Substitutions in an antibody Fv modelled against yeast 5-formyltetrahydrofolate cyclo-ligase

The surface covered by the antibody comprised a positively charged helix near the N terminus of the target, a stretch of strand, and neighbouring loops bearing aromatic and aliphatic side chains. The target was yeast 5-formyltetrahydrofolate cyclo-ligase (UniProt P40099). All structures and binding outcomes described here were predicted by computation, and none was measured.

Target sequence: MATKQLLRRQIKRVINALDYDIIAAESHTISQAVRSLIASANSRRVACYMSMDKGEVTTGEIIKNLFQDGQEVFLPRCTHTSESKHFKLREDHHPHLIFHRMSSLKMVRDLKPQGPYQLKEPEPHIEESDILDVVLVPGVAFDIKTGARMGHGAGYYDDFFQRYKILHEGQKPLLVGLCLMEQVASPIPLEKHDYSMDCIVCGDGSIHWFQ

Starting Fv: VH: EVQLVESGGGLVKPGGSLRLSCAASGFTFSDAWMSWVRQAPGKGLEWVGRIKSDHDAGTTDYAAPVKGRFTISRDDSKNTLYLQMNSLKTEDTAVYYCTREGSTESFKWSGYYYFDYWGQGTLVTVSS VL: DIVMTQSPDSLAVSLGERATINCKSSQSVLYSSNGKNYLAWYQQKPGQPPKLLMYWASTRESGVPDRFSGSGSGAEFTLTISSLQAEDVAIYYCQQYYSTPTFGGGTKVEIK

Predicted starting complex, target first:
């Protein structure tokens, strides 16, 4: 069996070689499937990520559609346990993800690349999320047979999901993985702290549901 | 113990080429992000460029003065980092250090780090 | 590029006394989102390569004596040697890694 590190390397190599037009076509297809999924689930409070130009499903169309359809939209900020008011799950884990409410599409479009990673992130003072209905989840690879997700290894999303469950009496939002066809992989082993997706939406428009 | 050993330095005329090597041991080279840093005689330190691990598709970044003239590559099977220097100029005269980047946050974005281990350096002299 | 300015250029300190080295960046190297200062300090003894002393402004590298400490935030930083020893004679460099790495011009520390 390939290790997670080897699999991560293999998938990243493939994705980095993809033409922008292929990523754009798959992302458009995914955006349509996500729009239908959110409408059918009658979801109102949706967390989404700000996509990079390469290496993942792009989210610009998804975010536009969320605002057009009247959803409350939340975007992530990647921070550190020393800068968060939220409780710390583990002594040795410092990546910390906080979602902030975006009041309009203009507010999202006005976000500028900031910091050493040039990320378009919400400012810290903006209202933090509480209840979420759906979280649209990025990753390096997804297992469409099991719902397993392989992230970049820092644990930002898994930490957020565990903290959310503790704060909301064991409840969690619907976890929807967004997956280019080239990010489909099997098997992906789960570790103790890893969360599985409730469904995965793939670049061909297919939606794979798990329990 | 981490060891980084540079070789391939020497005297070269302006417009010439040299290839530097850095033999690495004492750590998992294939997981590491590596840089070259140079120091002109009696002067300070200047970052030259870097290469990420294969986990990040081995992407490279270069300082403006060397971009287009220098190429960084790696051979993970030999635990070796390379610097190909073309169209050399007198201002490229320096000791060239092989360095390892320190903390690597496992995240999807490109970032820079500090340099936790340094080789002894190899001298490149560009003179007519 | 972020310009790093060190002061003083050289410093003579009596054995056992405090040495203070300043580093200023042309823009903040504090990433407010995670609260980290992207700044490192290096020691370079004559004829040797640089050696990492500090990273994240104030975190001491393993094996570096406690007499070395780093402080500051944003755009102004200080390396302090609380009780200078003979083996601390070196040139000290600050370096930012908030963006494309750049180094300060160095501060030479000598025994007075």
């Amino acid at each position: 069996m390939a290790t997670k590190q080897l699999l991560r390397r293999q998938i990243k190599r493939v994705i980095n070689a993809l033409d922008y037009d292929i990523i754009a076509a798959e992302s458009h297809t995914i955006s349509q499937a996500v729009r239908s999924l959110i409408a059918s689930a009658n979801s109102r409070r949706v967390a989404c990520y700000m996509s990079m130009d390469k290496g993942e499903v792009t989210t610009g169309e998804i975010i536009k559609n969320l605002f057009q359809d009247g959803q409350e939209v939340f975007l992530p900020r990647c921070t550190h346990t020393s800068e968060s008011k939220h409780f710390k799950l583990r002594e040795d884990h410092h990546p910390h993800l906080i979602f902030h409410r975006m009041s309009s599409l203009k507010m999202v479009r006005d976000l500028k690349p900031q910091g050493p990673y040039q990320l378009k992130e919400p400012e810290p003072h903006i209202e933090e999320s509480d209840i979420l209905d759906v979280v649209l989840v990025p990753g390096v690879a997804f297992d469409i047979k099991t719902g397993a997700r392989m992230g970049h290894g820092a644990g930002y999303y898994d930490d957020f999901f565990q903290r959310y469950k503790i704060l909301h009496e064991g409840q969690k939002p619907l976890l929807v993985g967004l997956c280019l066809m080239e990010q489909v992989a099997s098997p992906i082993p789960l570790e103790k702290h890893d969360y599985s997706m409730d469904c995965i939406v793939c670049g061909d428009g297919s939606i794979h549901w798990f329990q | 113990e981490v060891q980084l050993v540079e070789s391939g330095g020497g005297l070269v005329k302006p417009g010439g080429s040299l290839r530097l090597s850095c033999a690495a041991s004492g750590f998992t080279f294939s997981d590491a992000w590596m840089s070259w840093v140079r120091q002109a005689p009696g002067k300070g330190l200047e970052w030259v460029g870097r290469i990420k691990s294969d986990h990040d598709a081995g992407t490279t970044d270069y300082a403006a003065p060397v971009k287009g003239r220098f190429t960084i590559s790696r051979d993970d099977s030999k635990n070796t980092l390379y610097l190909q220097m073309n169209s050399l100029k007198t201002e490229d005269t320096a000791v060239y250090y092989c360095t390892r980047e320190g903390s690597t946050e496992s995240f999807k974005w490109s970032g820079y780090y500090y340099f936790d281990y340094w080789g002894q350096g190899t001298l490149v002299t560009v003179s007519s | 590029d972020i310009v790093m300015t060190q002061s003083p250029d050289s410093l003579a300190v009596s054995l056992g006394e405090r040495a203070t080295i300043n580093c200023k960046s042309s823009q903040s190297v504090l990433y407010s989102s995670n609260g980290k200062n992207y700044l490192a300090w290096y020691q370079q003894k004559p004829g040797q390569p640089p050696k990492l002393l500090m990273y994240w402004a104030s975190t001491r590298e393993s094996g570096v004596p406690d007499r070395f400490s780093g402080s500051g935030s944003g755009a102004e930083f200080t390396l302090t040697i609380s009780s200078l020893q003979a083996e601390d004679v070196a040139i000290y460099y600050c370096q930012q890694y908030y963006s494309t790495p750049t180094f300060g011009g160095g501060t030479k520390v000598e025994i007075k």

Antibody residues are marked HC (heavy chain) or LC (light chain) and numbered sequentially along each chain; unmarked residues belong to the target. Each mutant was built from, and compared with, the best design so far, called the baseline.

Of the starting design and the HC S110M mutant, the better predicted binder was the starting design. HC Ser110, in CDR-H3, had only grazed Pro116 and Tyr117. With methionine the antibody could not be placed reliably, possibly because the site had little room for a longer side chain.

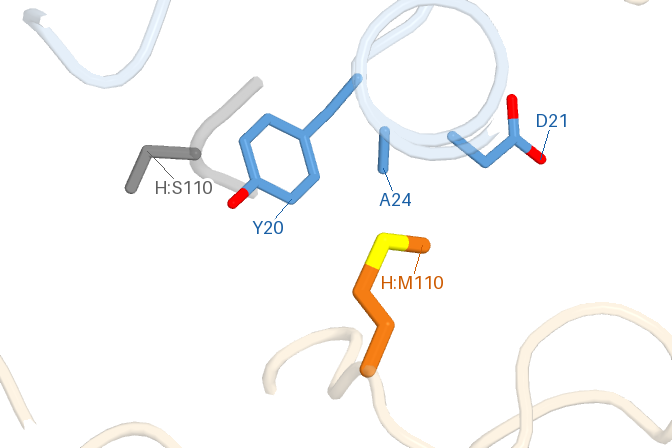
HC S110M is shown with target Tyr20, Asp21 and Ala24, with the old side chain gray, the new one orange and target residues blue. Here and below, any dashes link polar atoms that lie close in one sampled model; the discussion ignores those that don't recur across predictions.

The model indicated that HC S106E + LC G35N strengthened the interface. HC Ser106 had rested against Gly153, whereas the glutamate only brushed His152. LC Gly35 had skimmed Glu83, and the asparagine found no consistent partner. These contacts did not explain the gain, which may have come from an accompanying shift in the antibody's pose. This mutant became the baseline.

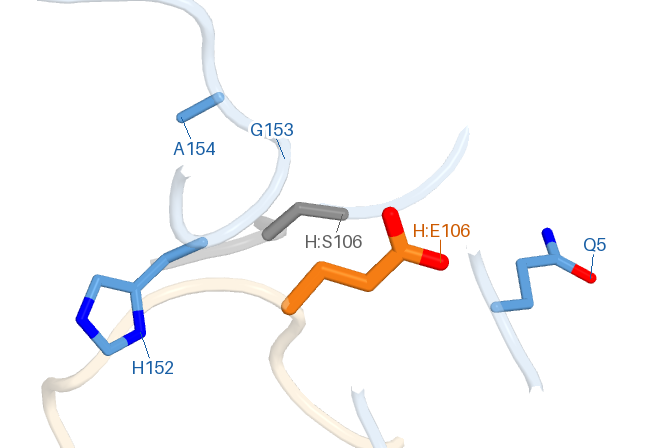
HC S106E is shown with target His152, Gly153 and Ala154.

In our computational screen, HC H55W + HC K108L + LC Y38L was predicted to weaken binding greatly. In the baseline, HC His55 lay against Arg9 and Arg13, HC Lys108 formed a salt bridge with Glu56, and LC Tyr38 packed against Pro116 and Tyr117 and hydrogen-bonded to the latter. The leucines could supply neither polar interaction, but no dependable complex emerged and the three effects could not be separated.

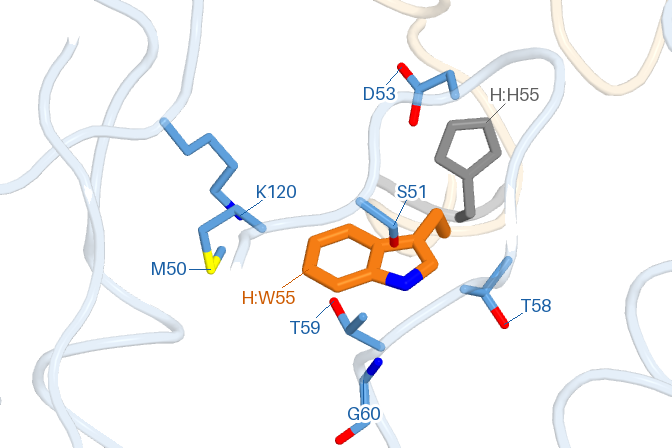
HC H55W is shown with target Met50, Ser51, Asp53 and Thr58.

The LC N34S mutant was expected to associate far less readily than the baseline. LC Asn34 had no persistent target contact in the baseline, yet serine left the binding position uncertain. The contacts offered no explanation, although the asparagine may have helped to shape CDR-L1.

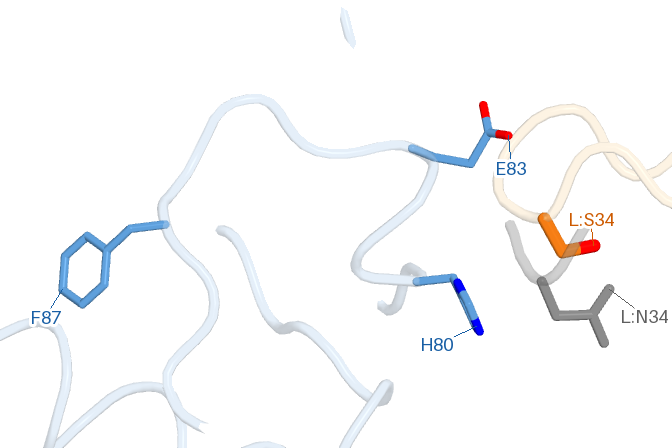
LC N34S is shown with target His80, Glu83 and Phe87.

The sequence containing LC S33G was predicted to bind much more loosely. LC Ser33 had hydrogen-bonded to the backbone of Cys78, while its own backbone paired with that of His80. Glycine lacks the hydroxyl and makes a loop more flexible, which plausibly loosened this hold on the strand. The model settled on no clear arrangement.

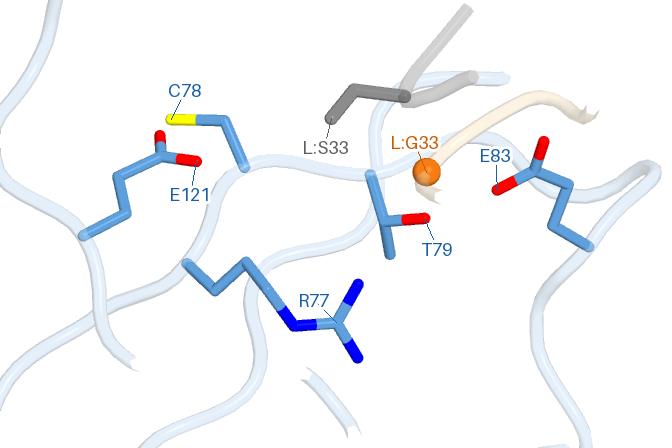
LC S33G is shown with target Arg77, Cys78 and Thr79.

Between the baseline and HC D31W + HC Y113M + LC Y38F, the better computed binder was the baseline by a wide margin. The substitutions removed the charge through which HC Asp31 paired with Arg9 and the hydroxyl of LC Tyr38, a hydrogen-bond partner of Tyr117. HC Tyr113 had made no lasting contact. The mutant could not be docked with confidence, and any of the three changes might have contributed.

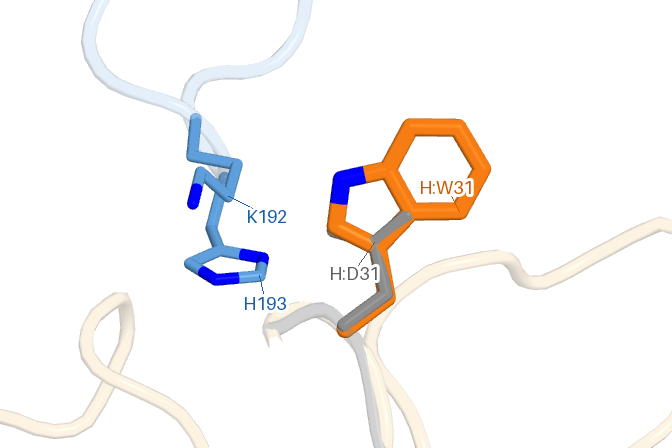
HC D31W is shown with target Lys192 and His193.

According to the model, HC D31E + HC H55N + HC D56N probably weakened the interface. HC Glu31 kept the salt bridge to Arg9, HC Asn55 kept the histidine's contacts with Arg9, Arg13 and Asn16, and HC residue 56 still only grazed Asn16. Elsewhere, HC Phe107 gained packing against Leu119 and LC Tyr38 lost its packing against Tyr117. These small differences gave no clear cause, and the baseline was retained.

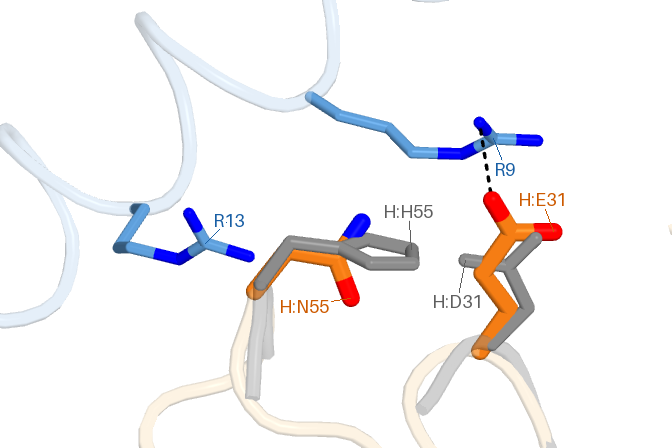
HC H55N and HC D31E are shown with target Arg9 and Arg13.

In the screen, HC H55Y + HC A57G + HC W109D was predicted to strengthen binding. HC Tyr55 preserved the packing against Arg9 and Arg13 and the backbone hydrogen bond to Asn16, offering a broad ring of the kind that suits arginine. HC Gly57 touched Asn16 more lightly than alanine had. HC residue 109 exchanged packing against Tyr117 and Leu119 for a salt bridge with Lys12, and LC Ser32 gained a hydrogen bond to Glu83. A better match to the basic helix was a plausible reason, though no single substitution could be credited. All three were carried forward.

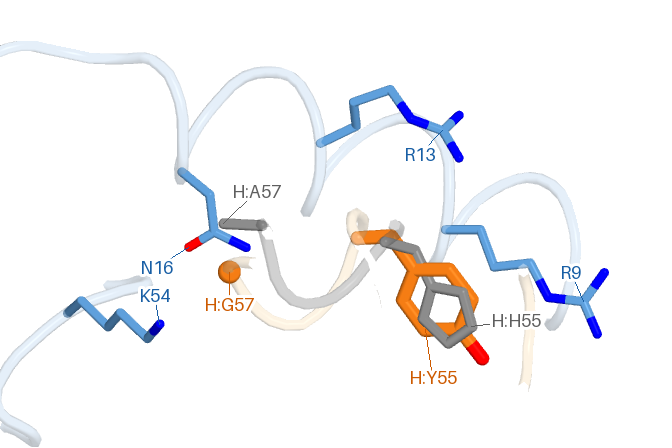
HC H55Y and HC A57G are shown with target Arg9, Arg13, Asn16 and Lys54.

The HC G57A + HC D109W + LC Y31H mutant was computed to associate much less readily than the new baseline. It restored two earlier HC residues, giving up the salt bridge to Lys12. It also replaced LC Tyr31, which had covered Gly115, Pro116 and Tyr117, with a smaller, more polar ring. No trustworthy pose was obtained to show which loss mattered.

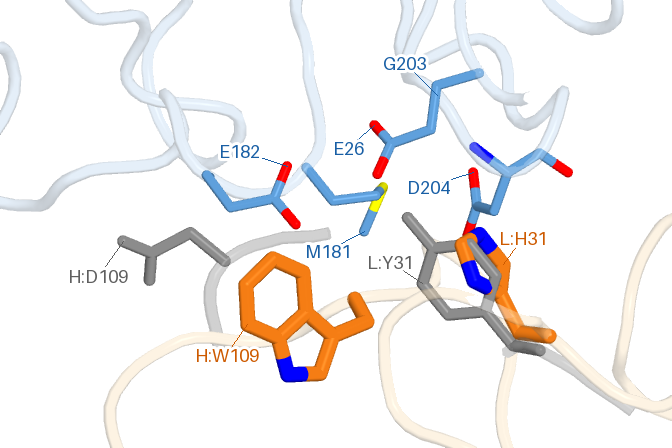
LC Y31H and HC D109W are shown with target Glu26, Met181 and Glu182.

The sequence carrying HC G57A + HC F107M + HC D109W was modelled as binding far more loosely. HC residue 107 moved from Tyr117 to Arg9 and Lys12, HC residue 109 left Lys12 for Met52 and His152, and HC Ala57 made no stable contact. The salt bridge from HC Asp54 to Arg13 disappeared, as did the hydrogen bonds from HC Tyr55 to Asn16 and from LC Ser32 to Glu83. The new contacts apparently did not repay these polar losses.

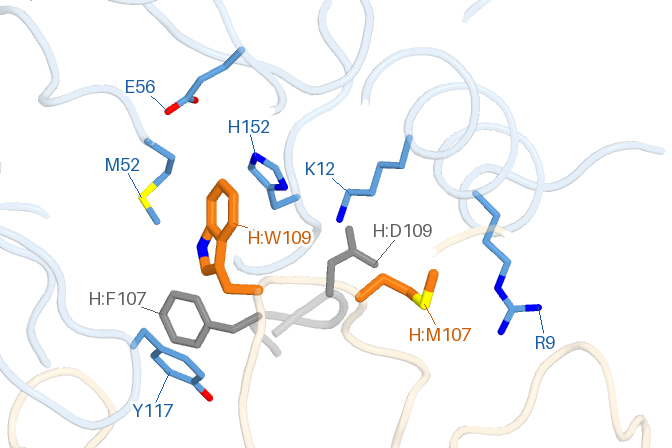
HC F107M and HC D109W are shown with target Arg9, Lys12, Met52 and His152.

Of the baseline and HC G57A + HC D109W + LC Y38F, the baseline was by far the better predicted binder. The mutant lacked both the aspartate that had paired with Lys12 and the tyrosine hydroxyl beside Tyr117, and its placement was unresolved. All three mutants sharing HC G57A + HC D109W had thus fared badly, which cast suspicion on that pair in this background, although each carried a further substitution.

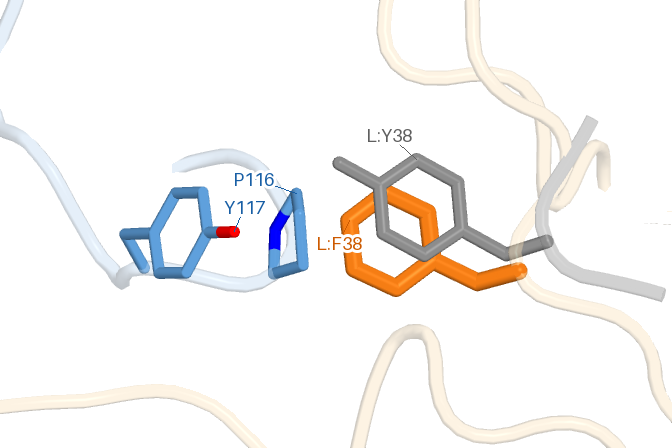
LC Y38F is shown with target Pro116 and Tyr117.

The model indicated that HC K108W strengthened the interface. In this baseline HC Lys108 no longer paired with Glu56 and merely brushed Lys12, a like charge. Tryptophan packed against Tyr117 and Leu119, the patch once covered by HC Trp109, while HC Phe107 gained contacts with His152 and Ala154. Covering that hydrophobic patch with a large ring was the likely benefit, and this single mutant became the baseline.

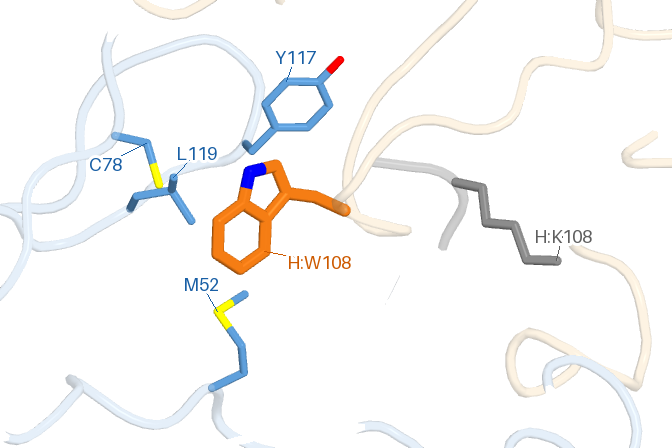
HC K108W is shown with target Met52, Cys78, Tyr117 and Leu119.

In our screen, LC N35T was predicted to leave binding about the same. Threonine kept the asparagine's packing against His80 and also reached Glu83. New hydrogen bonds joined HC Tyr55 to Arg9 and HC Glu106 to Tyr156, but HC Phe107 withdrew from His152 and Ala154. Gains and losses seemed to cancel, and the substitution was not kept.

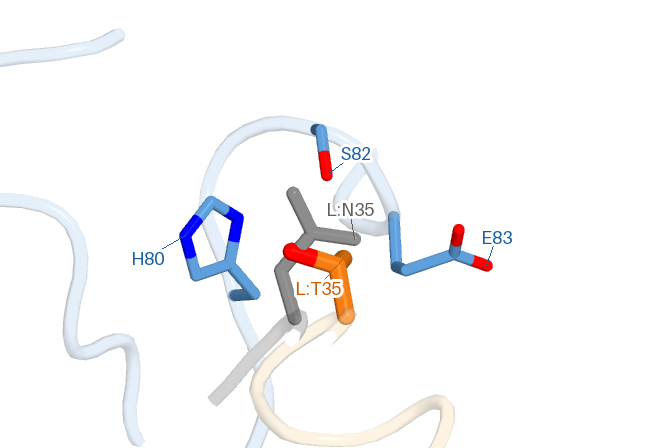
LC N35T is shown with target His80, Ser82 and Glu83.

In the prediction, the HC E105D + HC W108I mutant probably associated less readily than the baseline. Neither acid at HC position 105 engaged the target steadily. Isoleucine reached Tyr117 but not Leu119, and HC Ser110 lost its hydrogen bond to the Tyr117 backbone. HC Asp109 regained a salt bridge to Lys12 and HC Phe107 met Gly153, but these may not have offset the reduced coverage. The baseline stood.

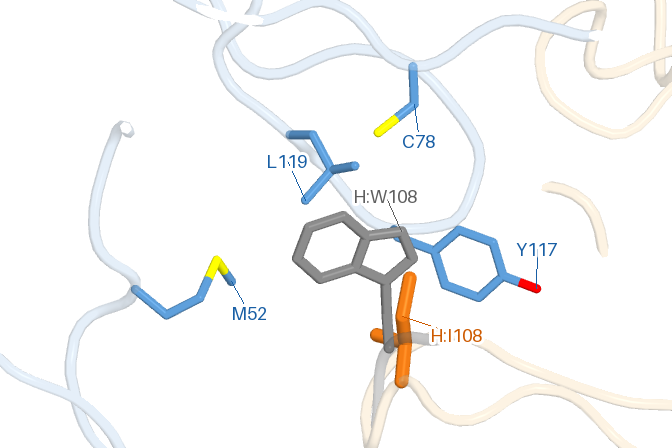
HC W108I is shown with target Met52, Cys78, Tyr117 and Leu119.

The best design overall was the baseline established by HC K108W, which carried HC H55Y + HC A57G + HC S106E + HC K108W + HC W109D + LC G35N. Its predicted binding was far better than that of the starting design, and its interface was modelled with moderate confidence.

Final Fv: VH: EVQLVESGGGLVKPGGSLRLSCAASGFTFSDAWMSWVRQAPGKGLEWVGRIKSDYDGGTTDYAAPVKGRFTISRDDSKNTLYLQMNSLKTEDTAVYYCTREGSTEEFWDSGYYYFDYWGQGTLVTVSS VL: DIVMTQSPDSLAVSLGERATINCKSSQSVLYSSNNKNYLAWYQQKPGQPPKLLMYWASTRESGVPDRFSGSGSGAEFTLTISSLQAEDVAIYYCQQYYSTPTFGGGTKVEIK

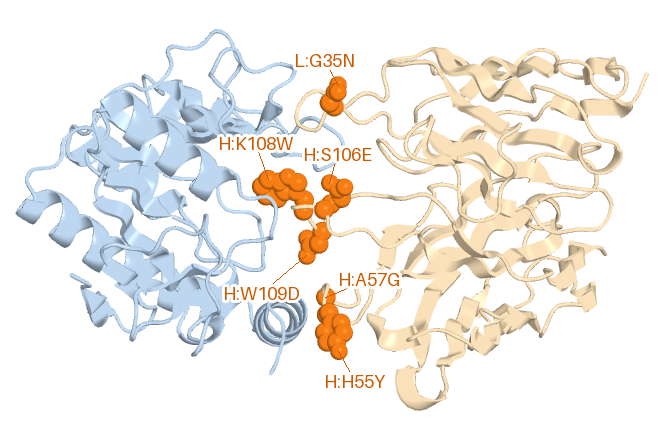
The whole final complex is shown with the target pale blue, the antibody pale orange and the side chains that differ from the start as orange spheres.

Taken together, the predictions favored acidic and aromatic residues along the basic helix, where HC Asp31 paired with Arg9, HC Asp54 paired with Arg13, and HC Tyr55 lay against both. On the loop from Gly115 to Leu119 they favored large aromatic side chains, namely LC Tyr31, LC Tyr38, LC Tyr98 and, with the most direct evidence, HC Trp108. HC Phe107 added a ring against His152, Ala154 and Tyr156. Small hydroxyl side chains suited the exposed backbone, with LC Ser33 at Cys78 and His80, and HC Ser110 at Tyr117.

The predictions disfavored methionine at HC 110, glycine at LC 33 and serine at LC 34, whereas LC 35 accepted either asparagine or threonine. On the less direct evidence of combined substitutions, they also argued against replacing LC Tyr31, LC Tyr38 or HC Phe107, shrinking HC Trp108, or restoring HC Ala57 and HC Trp109 together.